# Side-chain preferences of an antibody Fv designed against a sigma-70 factor

The target is a sigma-70 family RNA polymerase sigma factor from Chitinophaga sancti, or possibly one domain of it. The site considered here is mostly helical, with some loop residues, and presents both nonpolar and charged side chains.

Target sequence: MQEYEDALPPPLEASEQSKFISRAISELPPSEAIAITLYYMNENSVREISKITGLSMANVKIQLYRARKKLETKLAGLL

Starting Fv, heavy and light variable domains: VH: EVKLEESGAELVRPGASVTLSCAASGYPFTNFRRHWVKQPPVGGLEWIGTLRLRRGKAAYNQNFKGRATLTADKSSSTAYMELRSLTSEDSAVYYCTRRPIFIFLSGEKGGSDYWGQGTSVTVSS VL: DIQMTQSPSSLSASLGGKVTITCQSSQDDFLELGWYQHKPGKGPRLLIHYADKRRPDIPSRFSGSGSGRDYSFSISNLEPEDTATYYCLQLYDHPYTFGAGTKLELK

A model of the two together, with the target as the first chain:
């Protein structure tokens, strides 16, 4: 099978980026998905997330770190 | 090209209020948070607050609570900061800057990547 | 609050040389730490974000590293235009905080 290398697509529009990000978040473990959603999509501070979720601030930071690393892989090259 | 164009220099009296503006162009305005930063004549930089454009809420540094109000006009892509009850300690250069709401994937995006040129505010009797 | 302890407060260095600036965070955490160059009369310029990710338009002689609490920023092959004040800034949690700054002068 002959495979062509097409030109790289242009960067996604902001609304399309949001859709891809939301889908990738839905694939994360629940605590990571909740933390990253509250942090990036709802723009909450770590302190606010700790209050909302009942997790310690340290645990929130761990969840955000893990989520960010996984999302970097899932969304590589899209943004 | 991304531009953040701040309003001109202000000379005001103690006790007065001032409203600074920061007009944005060249990017989708609501996809970015807006920060305001103070540079006093002596000392380093201090964060004043952040306007979360999608939520319409601002967060403030404790040092400015009750004296600063951050707003925006989406139709003109302009952010505003009102400072009230000015004292000589408020004499400074004030910067506006942006930060992406989502920062993923490549090393090229993130942080406060574009800044205004600064607005000088002088408070004198 | 997260405190960023930046050192040194000032540096004097030779053209073509190398300098290293450090920031230490008061908390052991995942930081959105950036390094900024600030020249008089201009807004700060973002050089490095996420501790070690250089902006595309920034020369490779600027570099950053670190994690947890300890972060470093280096400039190699120093040029006259590198005379500036450099700041670290954490954008992880409110209040967002800068290091005190490092003033770099070239001899």
């Amino acid at each position: 099978m002959q495979e062509y290398e097409d030109a790289l697509p242009p960067p996604l529009e902001a609304s399309e980026q949001s859709k891809f990000i939301s889908r990738a978040i839905s694939e994360l473990p629940p605590s990571e998905a909740i933390a990253i959603t509250l942090y990036y999509m709802n723009e909450n501070s770590v302190r606010e997330i700790s209050k909302i979720t009942g997790l310690s601030m340290a645990n929130v930071k761990i969840q955000l770190y893990r989520a960010r690393k996984k999302l970097e892989t899932k969304l590589a090259g899209l943004l | 090209e991304v531009k953040l164009e701040e309003s001109g220099a202000e000379l005001v009296r103690p006790g007065a209020s001032v409203t600074l503006s920061c007009a944005a162009s060249g990017y989708p305005f609501t996809n970015f948070r807006r920060h305001w930063v103070k540079q006093p004549p002596v000392g380093g930089l201090e964060w004043i607050g952040t306007l979360r454009l999608r939520r319409g809420k601002a967060a403030y540094n404790q040092n400015f609570k009750g004296r600063a109000t951050l707003t925006a006009d989406k139709s003109s892509s302009t952010a505003y900061m009102e400072l009230r009850s000015l004292t000589s300690e408020d004499s400074a250069v004030y910067y506006c800057t942006r930060r992406p709401i989502f920062i993923f994937l490549s090393g090229e995006k993130g942080g406060s990547d574009y800044w205004g040129q600064g607005t000088s505010v002088t408070v004198s009797s | 609050d997260i405190q960023m302890t930046q050192s040194p407060s000032s540096l004097s260095a030779s053209l073509g040389g190398k300098v290293t600036i450090t920031c230490q965070s008061s908390q052991d955490d995942f930081l959105e730490l950036g390094w900024y160059q600030h020249k008089p009369g201009k807004g700060p310029r973002l050089l490095i974000h996420y501790a070690d990710k250089r902006r595309p338009d920034i020369p490779s002689r600027f570099s950053g590293s670190g994690s947890g609490r300890d972060y470093s920023f280096s400039i190699s092959n120093l040029e006259p235009e590198d005379t500036a004040t450099y700041y670290c800034l954490q954008l992880y949690d409110h209040p967002y905080t800068f290091g005190a700054g490092t003033k770099l002068e070239l001899k």

Residues are numbered sequentially along each chain, not by an antibody scheme. Structures and effects on binding are all computed predictions rather than measurements. Each candidate is made from, and compared with, the best design so far, called the reference.

(1) Heavy R33H with light Y92H ranks lower than the starting Fv. Neither design can be placed reliably on the target, so contacts offer no explanation. The starting Fv remains the reference.

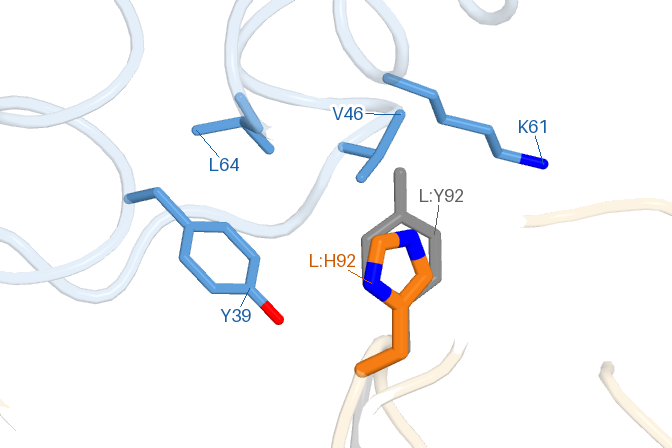
Light Y92H is shown with the old side chain gray, the new one orange, and target Tyr39, Val46, Lys61 and Leu64 blue. These views use one predicted model apiece and draw its polar contacts as dashes; the text goes by what most predictions agree on, which may be fewer bonds.

(2) Heavy R33H and R99T with light L31D and Y92L are predicted to boost binding, and give the new reference. A defined pose emerges: heavy His33 rests against target Glu43, light Asp31 against target Tyr65, and light Leu92 against target Lys61. Heavy Thr99 makes no consistent contact. R33H also appears in the first candidate, so the difference between them lies in the other substitutions, none of which is isolated.

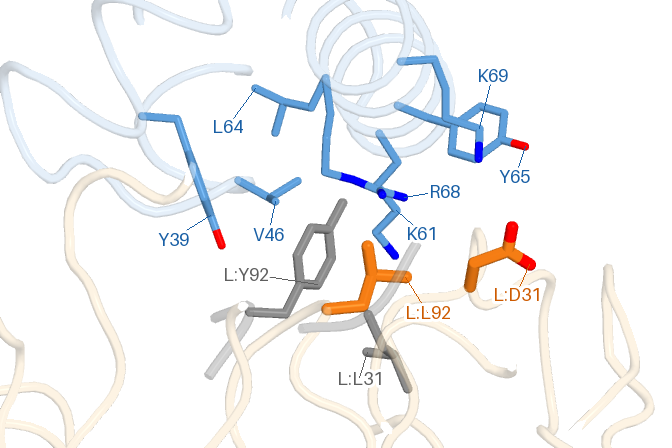
Light Y92L and L31D appear with target Tyr39, Val46, Lys61, Tyr65 and Arg68.

(3) The candidate carrying heavy R52F and R55S and light H94R ranks higher and becomes the reference. Both heavy arginines give up salt bridges to target Glu48, while heavy Phe52 still packs against target Glu43 and heavy Ser55 hydrogen-bonds to it. Light Arg94, replacing an unengaged histidine, takes over the pairing with Glu48 and reaches target Ser45 and the Glu43 backbone. As the pose shifts, light Leu92 and Asp93 gain hydrogen bonds and heavy Leu105 meets target Leu75, although some heavy-chain packing is lost. Moving the positive charge to the light chain may seat the Fv better.

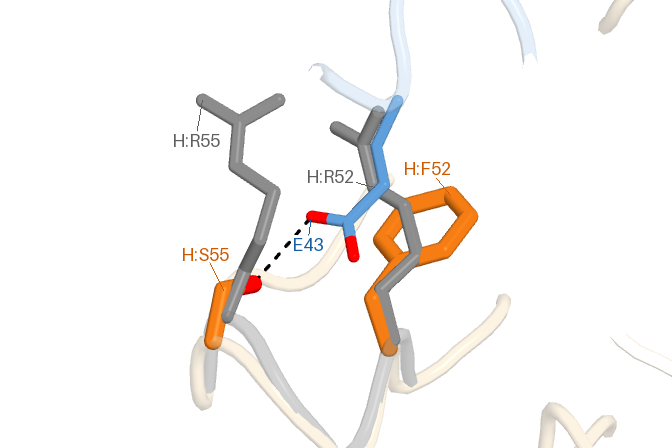
Heavy R55S and R52F are drawn beside target Glu43, with the old binder overlaid on the new pose.

(4) Heavy F102L and F104Y together are expected to hurt. In an altered pose, heavy Leu102 keeps the contacts with target Ile21 and Met41 and adds Tyr40. Heavy Tyr104, however, leaves the patch of target Ile21, Tyr40, Leu71 and Leu75 that phenylalanine covers. Its hydroxyl may be costly to bury on this largely nonpolar surface.

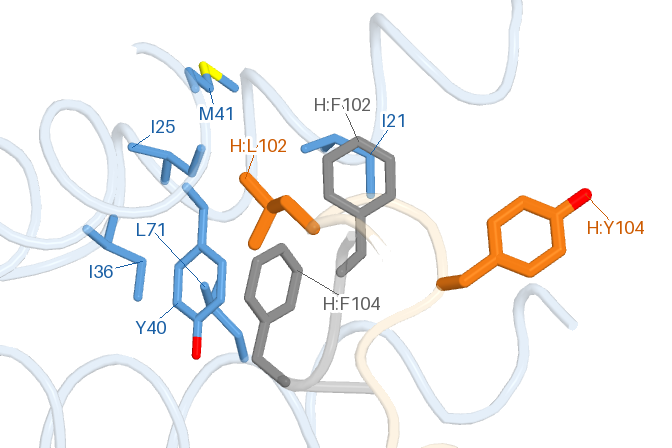
Heavy F104Y and F102L appear with target Ile21, Tyr40, Met41 and Leu71, with the old binder overlaid on the new pose.

(5) Combining heavy F52L, F102L and K109G with light R55Q gives a poorer predicted binder. Heavy Leu52 stays on target Glu43, but heavy Leu102 exchanges target Ile21 and Met41 for Tyr40. The other two positions lack steady contacts before and after. Light Leu92 and Asp93 also lose hydrogen bonds, and light Arg94 its salt bridge, which probably outweighs new heavy-chain contacts with target Glu43.

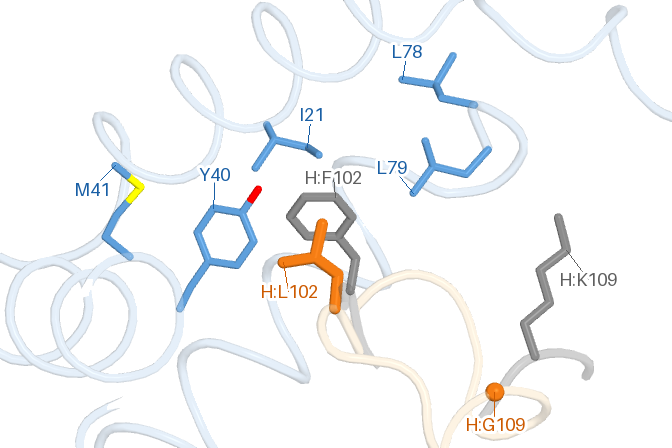
Heavy F102L and K109G are shown with target Ile21, Tyr40, Met41, Leu78 and Leu79.

(6) Heavy F52Y, F102A and F104I are predicted to destabilize the complex. Heavy Tyr52 preserves the contact with target Glu43, but the pose moves. Heavy Ala102 lies on target Tyr39 and Tyr40 instead of Ile21 and Met41, and heavy Ile104 trades the nonpolar patch for target Leu79. The smaller side chains plausibly cannot fill the space of two phenyl rings.

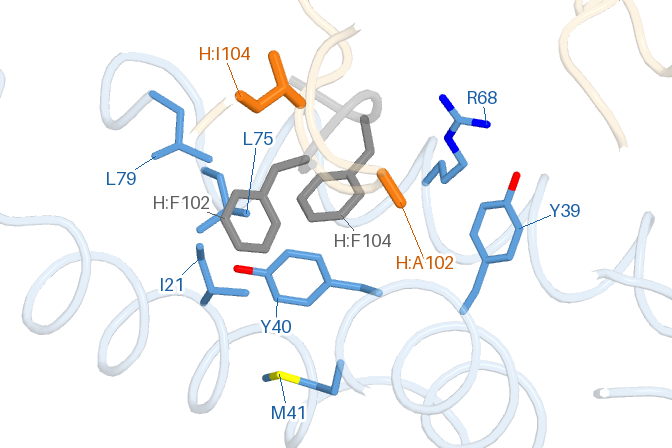
Heavy F104I and F102A are drawn with target Ile21, Tyr39, Tyr40, Met41 and Leu79.

(7) With heavy F52L, R54N and F102Q, the Fv ranks lower. Heavy Leu52 maintains packing on target Glu43, and heavy Asn54 hydrogen-bonds to it, whereas the arginine only grazes target Ala14. Heavy Gln102 loses target Ile21 and scarcely reaches Met41, suggesting that an extra polar contact does not repay lost hydrophobic packing.

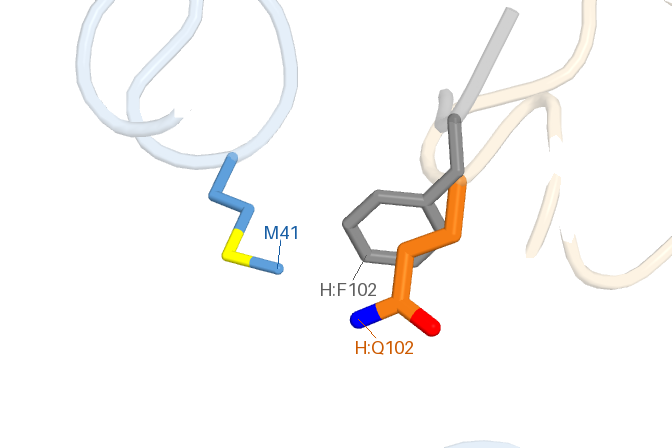
Heavy F102Q appears beside target Met41, with the old binder overlaid on the new pose.

(8) Heavy K57H, F102L and F104D are predicted to diminish binding. Heavy His57 drops the lysine's marginal contacts, and heavy Leu102 keeps only target Ile21. Heavy Asp104 packs against and hydrogen-bonds to target Tyr40 but abandons Ile21, Leu71 and Leu75, which are probably poor neighbours for a carboxylate. Candidate 3 remains the reference.

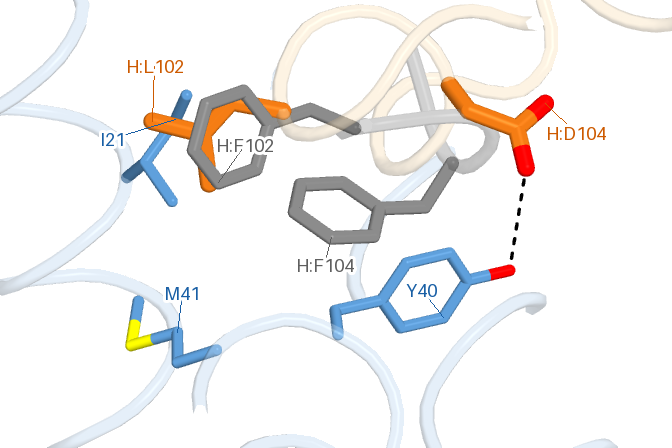
Heavy F104D and F102L are shown with target Ile21, Tyr40 and Met41, with the old binder overlaid on the new pose.

(9) The light substitutions Q27V, D31N, L92K and D93S yield a much poorer predicted binder, with no reliable placement. In the reference, light Gln27 hydrogen-bonds to target Lys61, light Leu92 packs against that lysine, and light Asp93 hydrogen-bonds to the target Val46 backbone. Light Asp31 is peripheral. Disturbing these bonds while putting a positive charge near target Lys61 may be responsible.

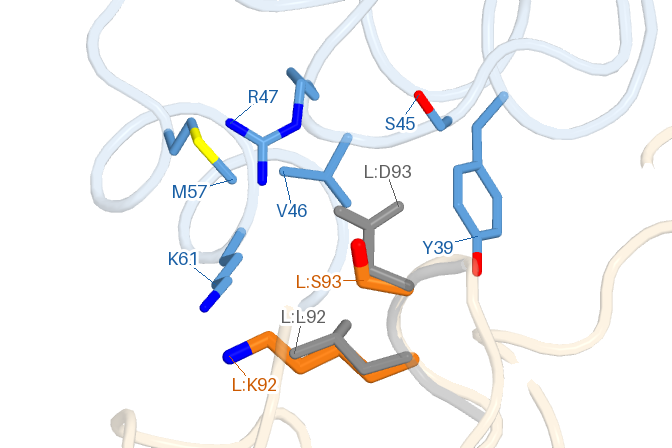
Light L92K and D93S are overlaid on the earlier pose, near target Tyr39, Val46, Arg47 and Lys61.

(10) Heavy S106N and G107P are predicted to stabilize the complex, and both enter the reference. Previously disengaged positions join the interface: heavy Asn106 lies against target Leu79, and heavy Pro107 against target Glu72. Light Asp31 also gains a salt bridge to target Arg68. Besides adding contact surface, proline in place of glycine may stiffen CDR-H3.

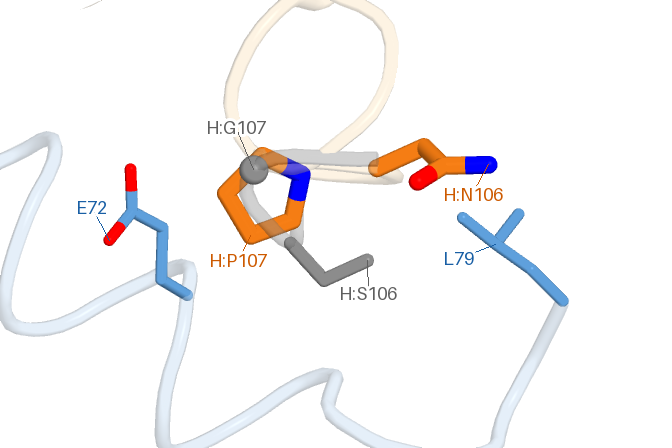
Heavy S106N and G107P are drawn with target Glu72 and Leu79.

(11) Heavy R54K and L105F with light F30I and L92F rank far lower. Heavy Leu105 packs against target Ile21, Leu75 and Leu79, whereas phenylalanine only brushes the latter two in a shifted pose. Light Ile30 loses the ring's contacts with target Lys61, Ile62 and Tyr65. Light Phe92 touches target Val46 and Lys61 but lacks the backbone hydrogen bond to target Tyr39, and heavy Lys54 is unengaged. Lost packing on both chains is a likely cause.

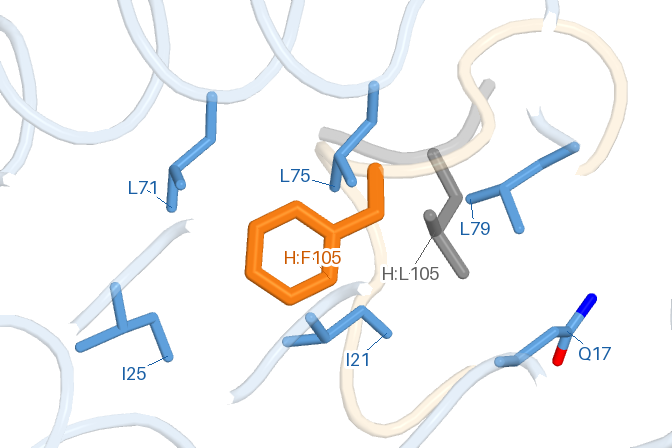
Heavy L105F appears with target Gln17, Ile21, Leu75 and Leu79.

(12) Pairing heavy L105F with light D93Y is expected to hurt severely, and leaves no dependable pose. The reference has heavy Leu105 on the nonpolar patch and light Asp93 against target Ser45 and Val46. A bulky ring may fit poorly at either position, but the effects cannot be separated.

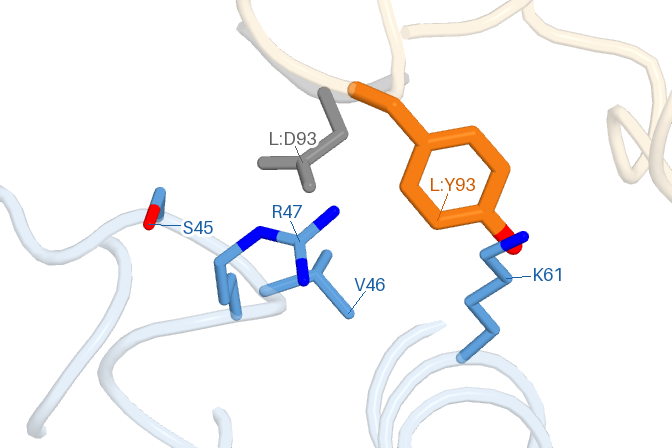
Light D93Y is overlaid on the earlier pose, beside target Ser45, Val46, Arg47 and Lys61.

(13) Heavy L105K and P107Y are predicted to diminish binding sharply. Heavy Lys105 leaves the leucine's nonpolar partners and merely skims target Arg68 and Glu72, while heavy Tyr107 loses the proline's contact. The pose changes, drawing heavy Phe104 off target Tyr40 and Leu71. A charge at the patch and a more flexible loop could both contribute.

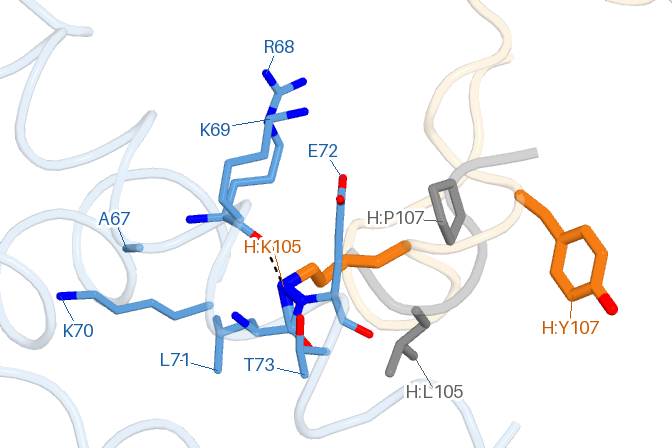
Heavy L105K and P107Y are shown with target Arg68, Lys69, Leu71 and Glu72.

(14) Heavy I103P with light Y50Q produces a better predicted binder, which becomes the reference. Both old side chains lean on target Arg68. Heavy Pro103 instead meets target Tyr40, and light Gln50 lies just within reach of target Lys69 and Glu72. Light Asp31 loses its salt bridge, but light Asp1 gains one with target Arg47, and the light Asp28 backbone hydrogen-bonds to target Lys61. Proline may help position the flanking phenylalanines, though its contribution is not isolated.

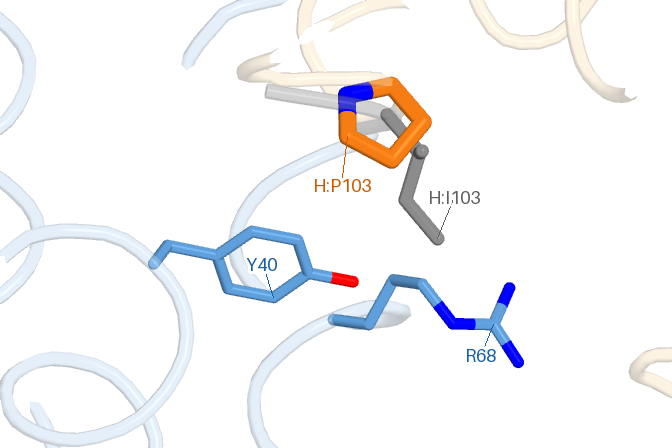
Heavy I103P is drawn with target Tyr40 and Arg68.

(15) Heavy E108S with light Q50Y and R94H ranks lower. None of the new side chains holds a steady contact, and light His94 forfeits the arginine's interactions with target Glu43, Ser45 and Glu48. The bonds gained by light Asp1 and Asp28 disappear too. New heavy-chain hydrogen bonds apparently fail to compensate.

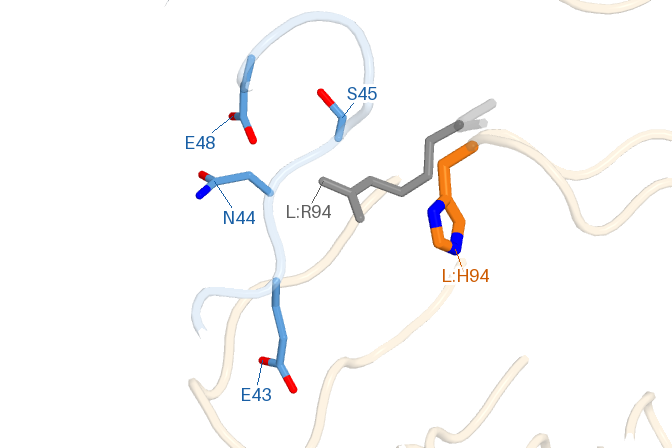
Light R94H appears with target Glu43, Asn44, Ser45 and Glu48.

Candidate 14 is the best overall and ranks far above the starting Fv. It carries heavy R33H, R52F, R55S, R99T, I103P, S106N and G107P, and light L31D, Y50Q, Y92L and H94R.

Final Fv: VH: EVKLEESGAELVRPGASVTLSCAASGYPFTNFHRHWVKQPPVGGLEWIGTLFLRSGKAAYNQNFKGRATLTADKSSSTAYMELRSLTSEDSAVYYCTRTPIFPFLNPEKGGSDYWGQGTSVTVSS VL: DIQMTQSPSSLSASLGGKVTITCQSSQDDFDELGWYQHKPGKGPRLLIHQADKRRPDIPSRFSGSGSGRDYSFSISNLEPEDTATYYCLQLLDRPYTFGAGTKLELK

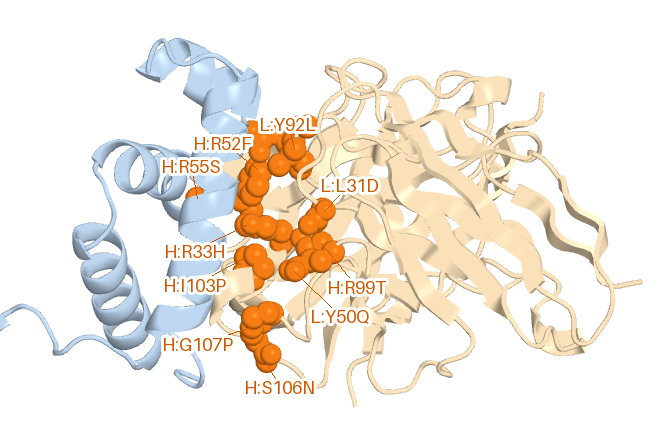
The final complex is shown with the target pale blue, the binder pale orange, and side chains that differ from the start as orange spheres.

The predictions favor a hydrophobic CDR-H3 over target Ile21, Tyr40, Met41, Leu71 and Leu75, with phenylalanine at heavy 102 and 104, leucine at 105, and proline at 103 and 107. Along target residues 43 to 48, they favor arginine at light 94 to pair with Glu48, aspartate at light 93 to hydrogen-bond to the target backbone, and heavy Phe52 and Ser55 beside target Glu43. Around target Lys61 and Tyr65, the preferred light chain supplies an aromatic Phe30, an aliphatic Leu92 and a hydrogen-bonding Gln27, while light Glu32 and Asp1 pair with target Arg68 and Arg47.

Because every candidate combines substitutions, preferences at single positions remain inferences. Within that limit, the predictions disfavor smaller or more polar replacements for heavy Phe102 and Phe104, a ring or positive charge at heavy 105 or light 92, and the loss of light Phe30, Asp93 or Arg94.